Interviewer: The target is the ribonuclease P protein component: MRKEARITSGKDYKDVYLNGKSAANKYLVVYFLKKRERGLRLGISISRKVGSAVIRNRIKRLLREAFRHNEAEIKQGYDIVFIVRQPIKGKSFHEVEKAFIDILLRVGLIEKRDETTSDSID

The starting nanobody, numbered sequentially along its chain, is: EVQLVESGGRLVRTGGSLRLSCAASGYTDGFAAAGWFRQAPGKEREVVAAILLLVGFLWYADSVKGRFTISRDNAKNTVYLQMNSLKPEDTAVYYCARTRRPVGIGGFRGAVQYWGQGTQVTVSS

Computed backbone of the complex, before any changes:
């Protein structure tokens, strides 16, 4: 369906590392680069130090799922690369999604929507 | 605490080669980037080569691309700069640098936490 949402070339990864901005939380490092083209693409980098191939593939799946869940809320026109940090190992989807949302809020790629604000009568 | 010690700088002829080493001691876990800067007489310190350690991305300034190679030996906590085809313009004090802050190349200079003391490289005609 949205398989074009992946960064697939080494050149595009290099561009993010060279020209992008970065931030970190306990579980994730993010690099992100504003693109001229509209669209949103995801890259995921996981060191072998985090775990076995099975463990790393599970983490990739969880991050891709978090991306799919929140894609509509993410600013368009970016290449985004996540690097996972070791404390993410063994975390539930809910915990991974929370970390994903947290770091994107921190860097302004997700803006909080006013969907939970109670109506005010002024 | 971390100490960075450079070695290997000396006088070489134009066209020569030289390898610089930068050994790290102390608490060496968690580095996100490492690199080499240089400062020529009368000039500002500039980044020459860097490695983003979290992703293994290597970067070189245009002036040294194709001639210099940055590498690392994690078991020895050492970063190297292999310099080939040296030119008089490469004459400078070379500094190694590291940070634990996750940064891209453009942010590396401002994020450096640890500097070595420098090693002189002189390239004669």

Designer: All structures and binding outcomes here are computed rather than measured.

Interviewer: In the binder's CDR3, Pro102 rests against target Ala24 and Val29, and its backbone hydrogen-bonds to target Ser22. Does the Pro102 to Glu mutant gain or lose affinity?

Designer: It loses predicted affinity, and no reliable bound arrangement emerges. A charged side chain probably suits that nonpolar patch poorly.

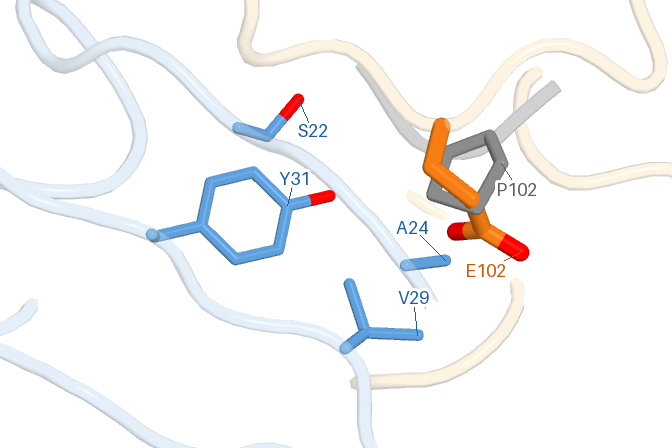
Pro102 to Glu near target Ser22, Ala24 and Val29, with the old side chain gray, the new one orange and target residues blue. Dashes in these pictures mark polar contacts in a single prediction; only those that persist from model to model count as bonds in the text.

Interviewer: Binder Val55, in CDR2, sits against target Tyr17 and Ile83. Characterise the binding outcome of Val55 to Phe.

Designer: Greatly impaired binding is predicted, with the binder's placement uncertain. The ring may be too large for the space.

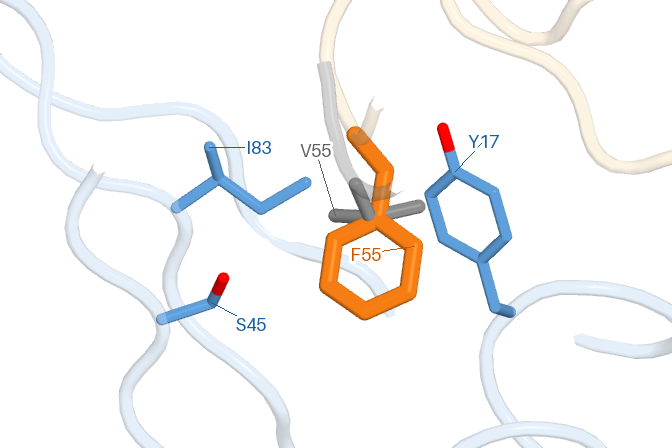
Val55 to Phe beside target Tyr17, Ser45 and Ile83.

Interviewer: Take Leu52 to Val, Phe57 to Trp, Pro102 to Met and Gly104 to Pro. Leu52 and Phe57, in CDR2, meet target Tyr17, with Phe57 also reaching target Lys14. Gly104 grazes target Tyr17, Ser22 and Tyr31. Would you expect this set to help engagement?

Designer: No, it should hinder engagement severely. The complex is poorly defined, and no single replacement can take the blame.

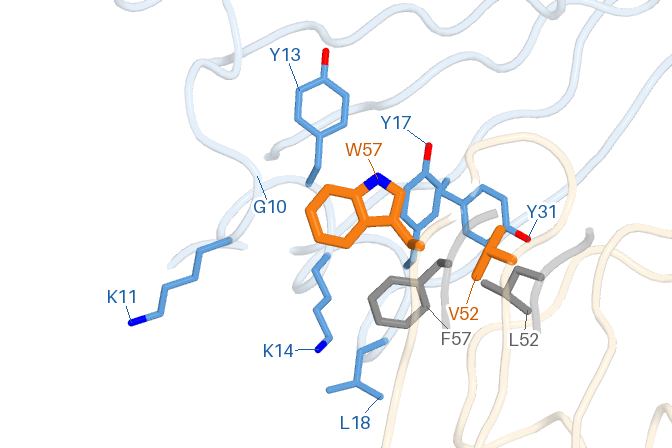
Phe57 to Trp and Leu52 to Val near target Lys14, Tyr17 and Tyr31.

Interviewer: If the running best acquires Phe57 to Asp, changing the residue against target Lys14 and Tyr17, which way would binding move?

Designer: Far downward, by prediction, with no dependable fit. Aspartate could in principle pair with lysine, but the ring's broad nonpolar surface apparently matters more.

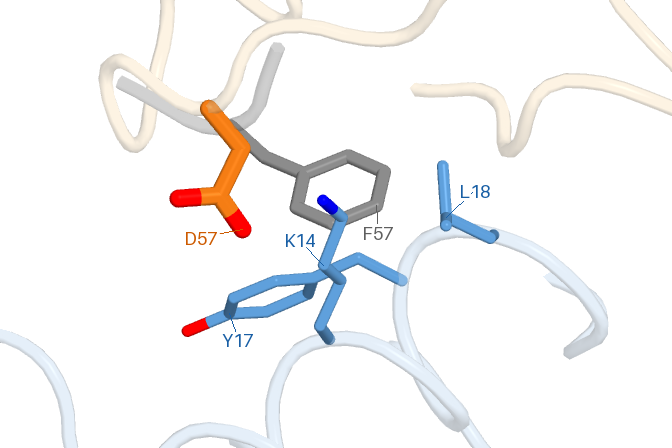
Phe57 to Asp beside target Lys14, Tyr17 and Leu18.

Interviewer: At that same contact, does Phe57 to Trp alone gain or lose affinity?

Designer: It loses predicted affinity, and its placement is unclear. Being aromatic seems insufficient, so the ring's size and shape probably count too.

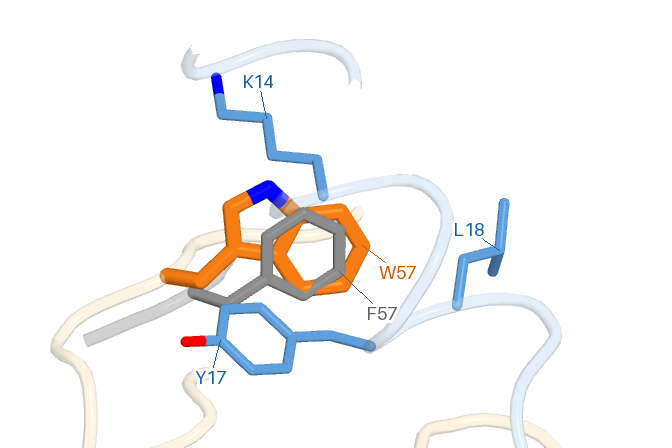
Phe57 to Trp beside target Lys14, Tyr17 and Leu18.

Interviewer: Binder Val103 hydrogen-bonds through its backbone to target Tyr31. Characterise Val103 to Ala together with Leu52 to Asp, Phe57 to Tyr and Gly104 to Arg, at positions around target Tyr17.

Designer: Modelled binding is severely impaired, without a trustworthy arrangement. Two new charges may be hard to accommodate there, though the effects cannot be separated.

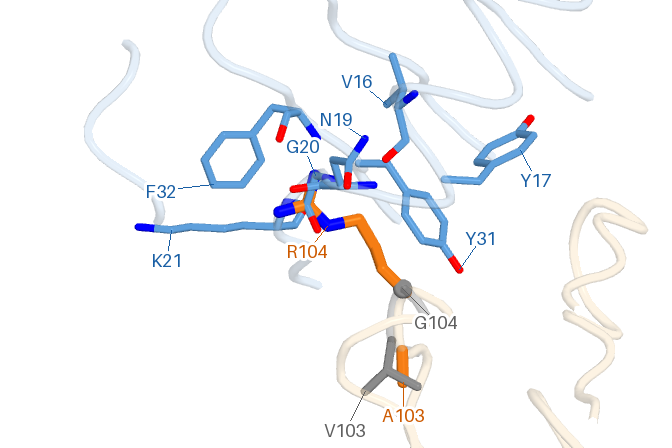
Gly104 to Arg and Val103 to Ala, laid onto the earlier design's pose, near target Tyr17, Gly20 and Tyr31.

Interviewer: Would Leu52 to Asn, Leu58 to Thr, Pro102 to Ala and Gly104 to Ser help? Leu58 has no steady contact, while the others touch the target patch around Tyr17 and Ser22.

Designer: No, they are expected to hinder engagement. Losing proline's rigidity could contribute, but the geometry is too uncertain to say.

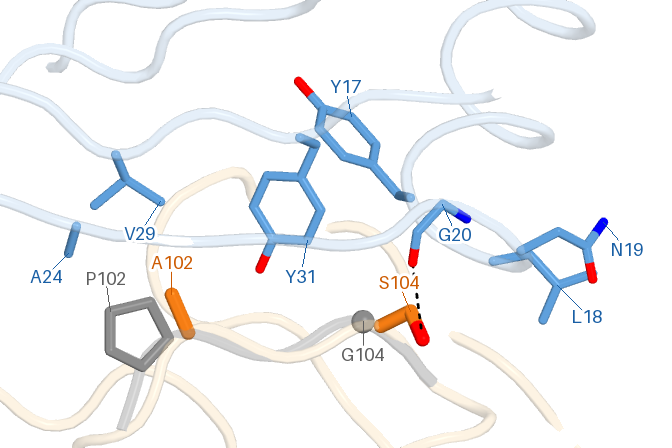
Gly104 to Ser and Pro102 to Ala near target Tyr17, Ala24 and Val29.

Interviewer: Suppose the running best acquires Leu52 to Trp, Leu54 to Gln, Trp59 to Leu and Pro102 to Ala. Leu54 brushes target Val29 and Ile83, and Trp59 leans on target Leu18. Where would binding move?

Designer: Steeply downward, the prediction says, with no settled placement. Reshaping so many nonpolar contacts at once probably spoils the fit.

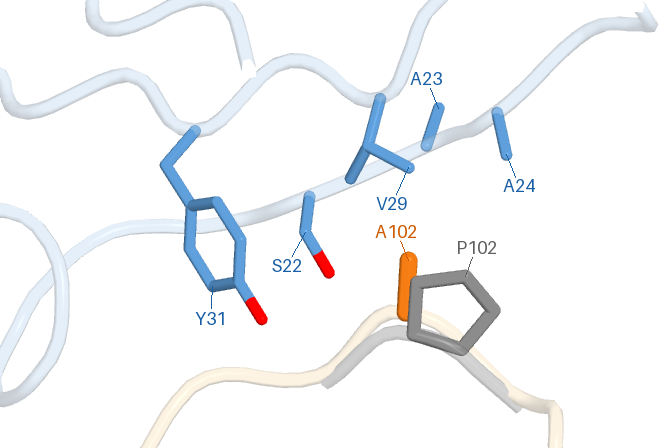
Pro102 to Ala near target Ser22, Ala24 and Val29.

Interviewer: Binder Ala33, in CDR1, has no lasting target contact. Does Ala33 to Leu gain or lose affinity?

Designer: Neither; predicted affinity is about unchanged, so the starting design remains the running best. The leucine makes no steady contact either. Elsewhere, binder Gly106 gains a backbone hydrogen bond with target Leu18, while binder Pro102 loses contact with target Val29.

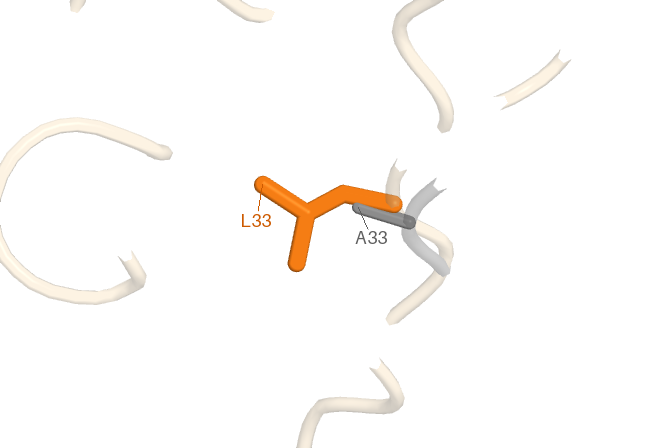
Ala33 to Leu, with no target residue close enough to draw.

Interviewer: Characterise Val55 to Met, back at the contact with target Tyr17 and Ile83.

Designer: Impaired binding is predicted, and the new contacts are uncertain. Methionine is also nonpolar, so its length or flexibility may be the trouble.

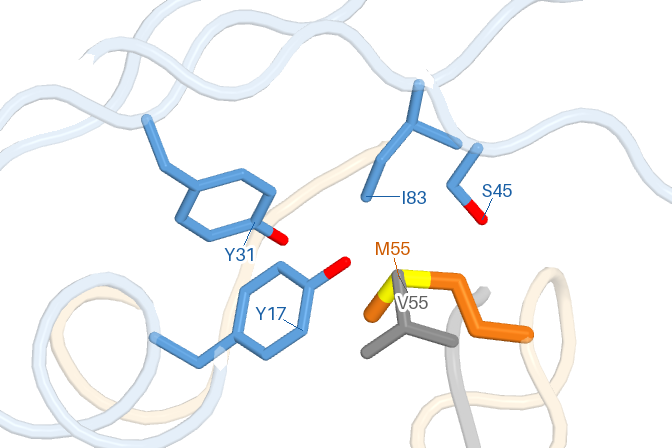
Val55 to Met near target Tyr17, Tyr31 and Ile83.

Interviewer: Would Val55 to Thr help against those same residues?

Designer: No, it should hinder engagement, and again no clear complex is predicted. Threonine has nearly valine's shape but trades a methyl for a hydroxyl. Together, the replacements here suggest a need for something both compact and nonpolar.

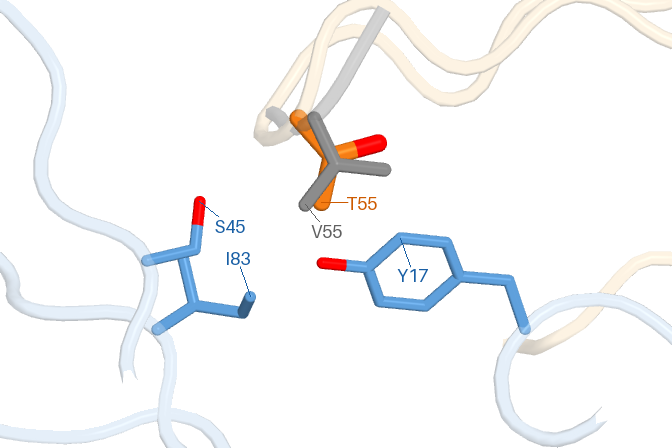
Val55 to Thr beside target Tyr17, Ser45 and Ile83.

Interviewer: Binder Gly106, in CDR3, only skims target Leu18. With Gly106 to Ala, which way would binding move?

Designer: Upward, by prediction, making this the running best. Ala106 forms a backbone-to-backbone hydrogen bond with target Leu18. Alanine is less flexible than glycine and may hold the loop in a suitable shape.

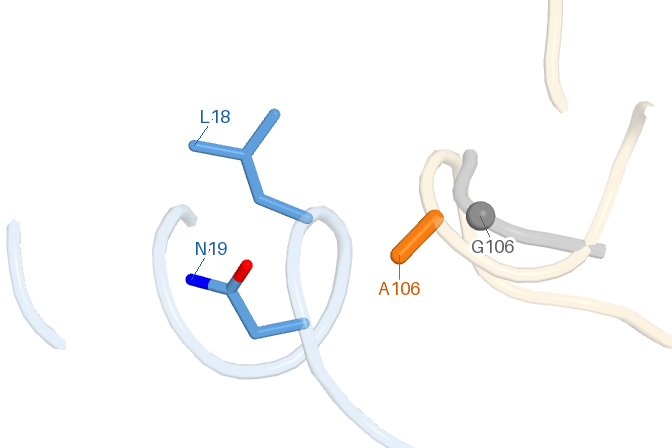
Gly106 to Ala beside target Leu18 and Asn19.

Interviewer: Its neighbour Gly107 has no steady target contact. Does adding Gly107 to Asn gain or lose affinity?

Designer: It gains predicted affinity and is carried forward. Asn107 merely grazes target Gly20, but binder Ile105 gains a backbone hydrogen bond with target Leu18. Binder Pro102 trades its hydrogen bond to target Ser22 for packing. The benefit may come indirectly, through loop shape.

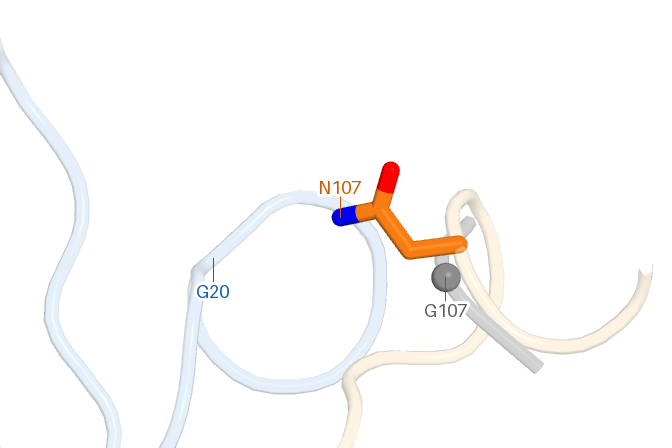
Gly107 to Asn near target Gly20.

Interviewer: Binder Ile105 now pairs its backbone with those of target Tyr17 and Leu18, and nestles against the leucine. Characterise Ile105 to Ser.

Designer: Computed binding is greatly impaired, with no reliable placement. Serine could make the same backbone bonds, so isoleucine's nonpolar bulk probably anchors this stretch.

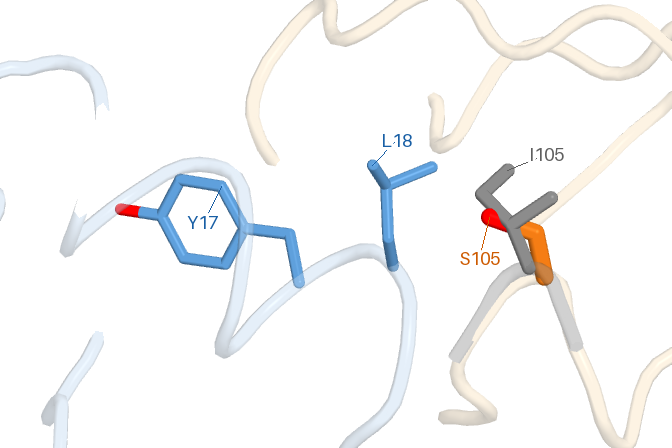
Ile105 to Ser beside target Tyr17 and Leu18.

Interviewer: In the running best, Pro102 lies against target Ser22 and Ala23. Would Pro102 to Ser help?

Designer: No, it is expected to hinder engagement strongly. The serine hydrogen-bonds to target Ser22, but the packing is gone. That bond apparently cannot replace the ring's fit and rigidity.

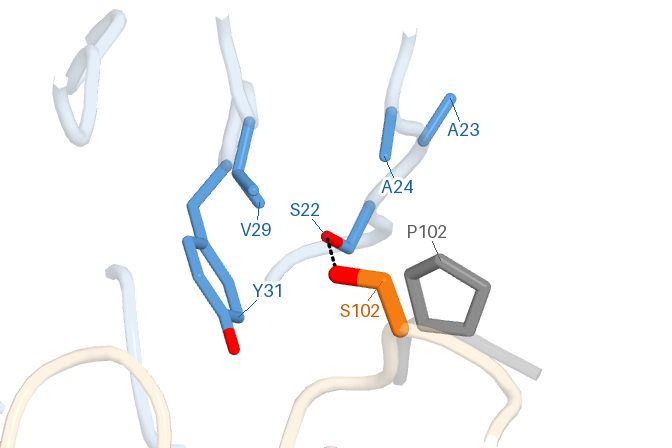
Pro102 to Ser near target Ser22, Ala23 and Val29.

Interviewer: Suppose the running best acquires Ala33 to Leu, Leu52 to Asn, Gly104 to Ser and Ala106 to Ser. Ala33 still lacks a partner, Leu52 contacts target Tyr17 and Tyr31, Gly104 brushes those plus target Leu18 and Gly20, and Ala106 bonds to target Leu18. Where would binding move?

Designer: Upward in the prediction, so all four join the running best. Asn52 hydrogen-bonds to target Tyr31. Ser104 bonds to the target backbone at Leu18 and Gly20 and fits against Asn19 and Gly20. Ser106 keeps the backbone pairing and adds a bond to target Leu18's backbone, while binder Leu33 has no steady contact. Binder Leu54 shifts from target Val29 to Ile83, and binder Pro102 returns to bonding target Ser22 and touching Val29.

Small hydroxyl side chains plausibly suit this exposed backbone, but no replacement earns the credit alone. Asn52 and Ser104 also appear in an earlier losing mutant, so context seems to matter.

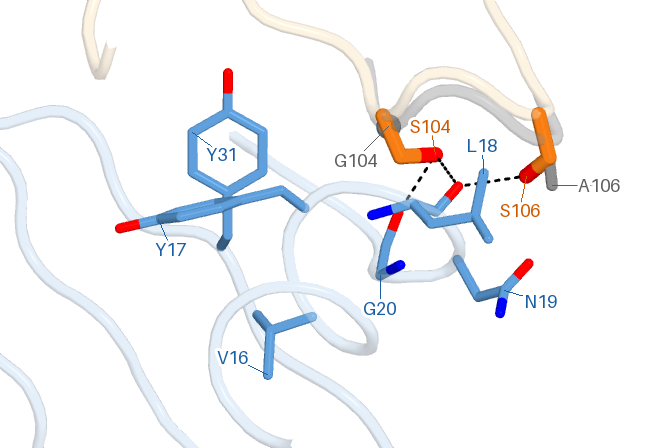
Gly104 to Ser and Ala106 to Ser near target Leu18, Asn19 and Gly20.

Interviewer: Now combine Val55 to Phe, Phe57 to Gln, Pro102 to Tyr and Ser104 to Asn. Val55 and Phe57 flank target Tyr17, Pro102 bonds to target Ser22 and Tyr31, and Ser104 holds the target backbone. Does this mutant gain or lose affinity?

Designer: It loses a great deal of predicted affinity, leaving the complex ill defined. Val55 to Phe is very damaging alone in the starting design and may contribute here.

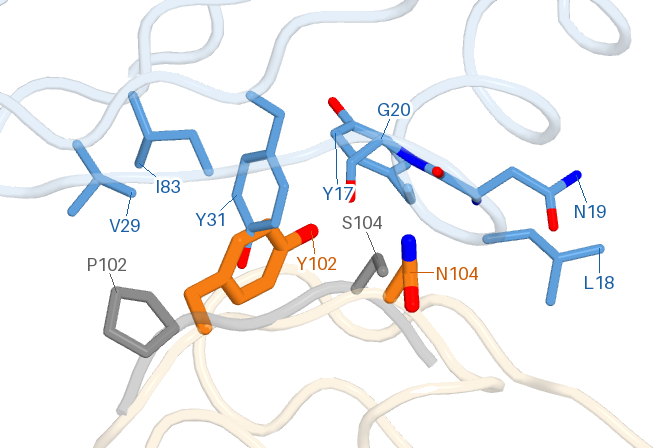
Pro102 to Tyr and Ser104 to Asn, laid onto the earlier design's pose, near target Leu18, Gly20 and Val29.

Interviewer: Binder Val103 now only lightly touches target Ser22 and Tyr31. Characterise Val103 to Ala.

Designer: Predicted binding is essentially unchanged, so valine stays. Ala103's backbone bonds to target Tyr31 as binder Pro102 loses that bond. Binder Leu54 regains target Val29, and binder Ser104 loses its bond to target Leu18. These shifts may roughly cancel.

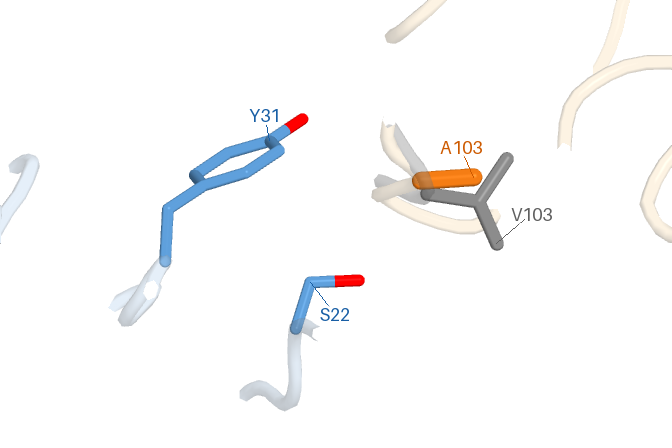
Val103 to Ala beside target Ser22 and Tyr31.

Interviewer: Which design is best overall?

Designer: The one carrying Ala33 to Leu, Leu52 to Asn, Gly104 to Ser, Gly106 to Ser and Gly107 to Asn. It has a confidently modelled interface and far better predicted binding than the start: EVQLVESGGRLVRTGGSLRLSCAASGYTDGFALAGWFRQAPGKEREVVAAINLLVGFLWYADSVKGRFTISRDNAKNTVYLQMNSLKPEDTAVYYCARTRRPVSISNFRGAVQYWGQGTQVTVSS

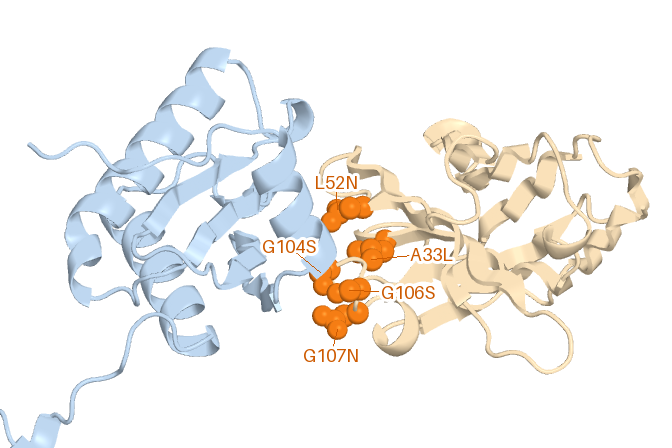
The whole final complex, with the target pale blue, the binder pale orange and side chains that differ from the start as orange spheres.

Interviewer: What does this target want from a binder?

Designer: The predictions favor nonpolar cover over target Tyr17, Leu18 and Ile83. The binder supplies it through compact Val55, the ring of Phe57 and bulky Ile105, supported by Leu54 and Trp59, neither tested alone. They also favor proline at binder position 102, beside target Ser22 and Val29.

Around that core, they favor hydrogen bonds from CDR3 to the target backbone between Tyr17 and Gly20, with alanine or serine at binder position 106 and asparagine nearby at 107. The serines at 104 and 106, and Asn52 facing target Tyr31, have support only in combination. The things to avoid in the binder are larger or polar residues at 55, charge or a bigger ring at 57, a small polar residue at 105, and giving up Pro102.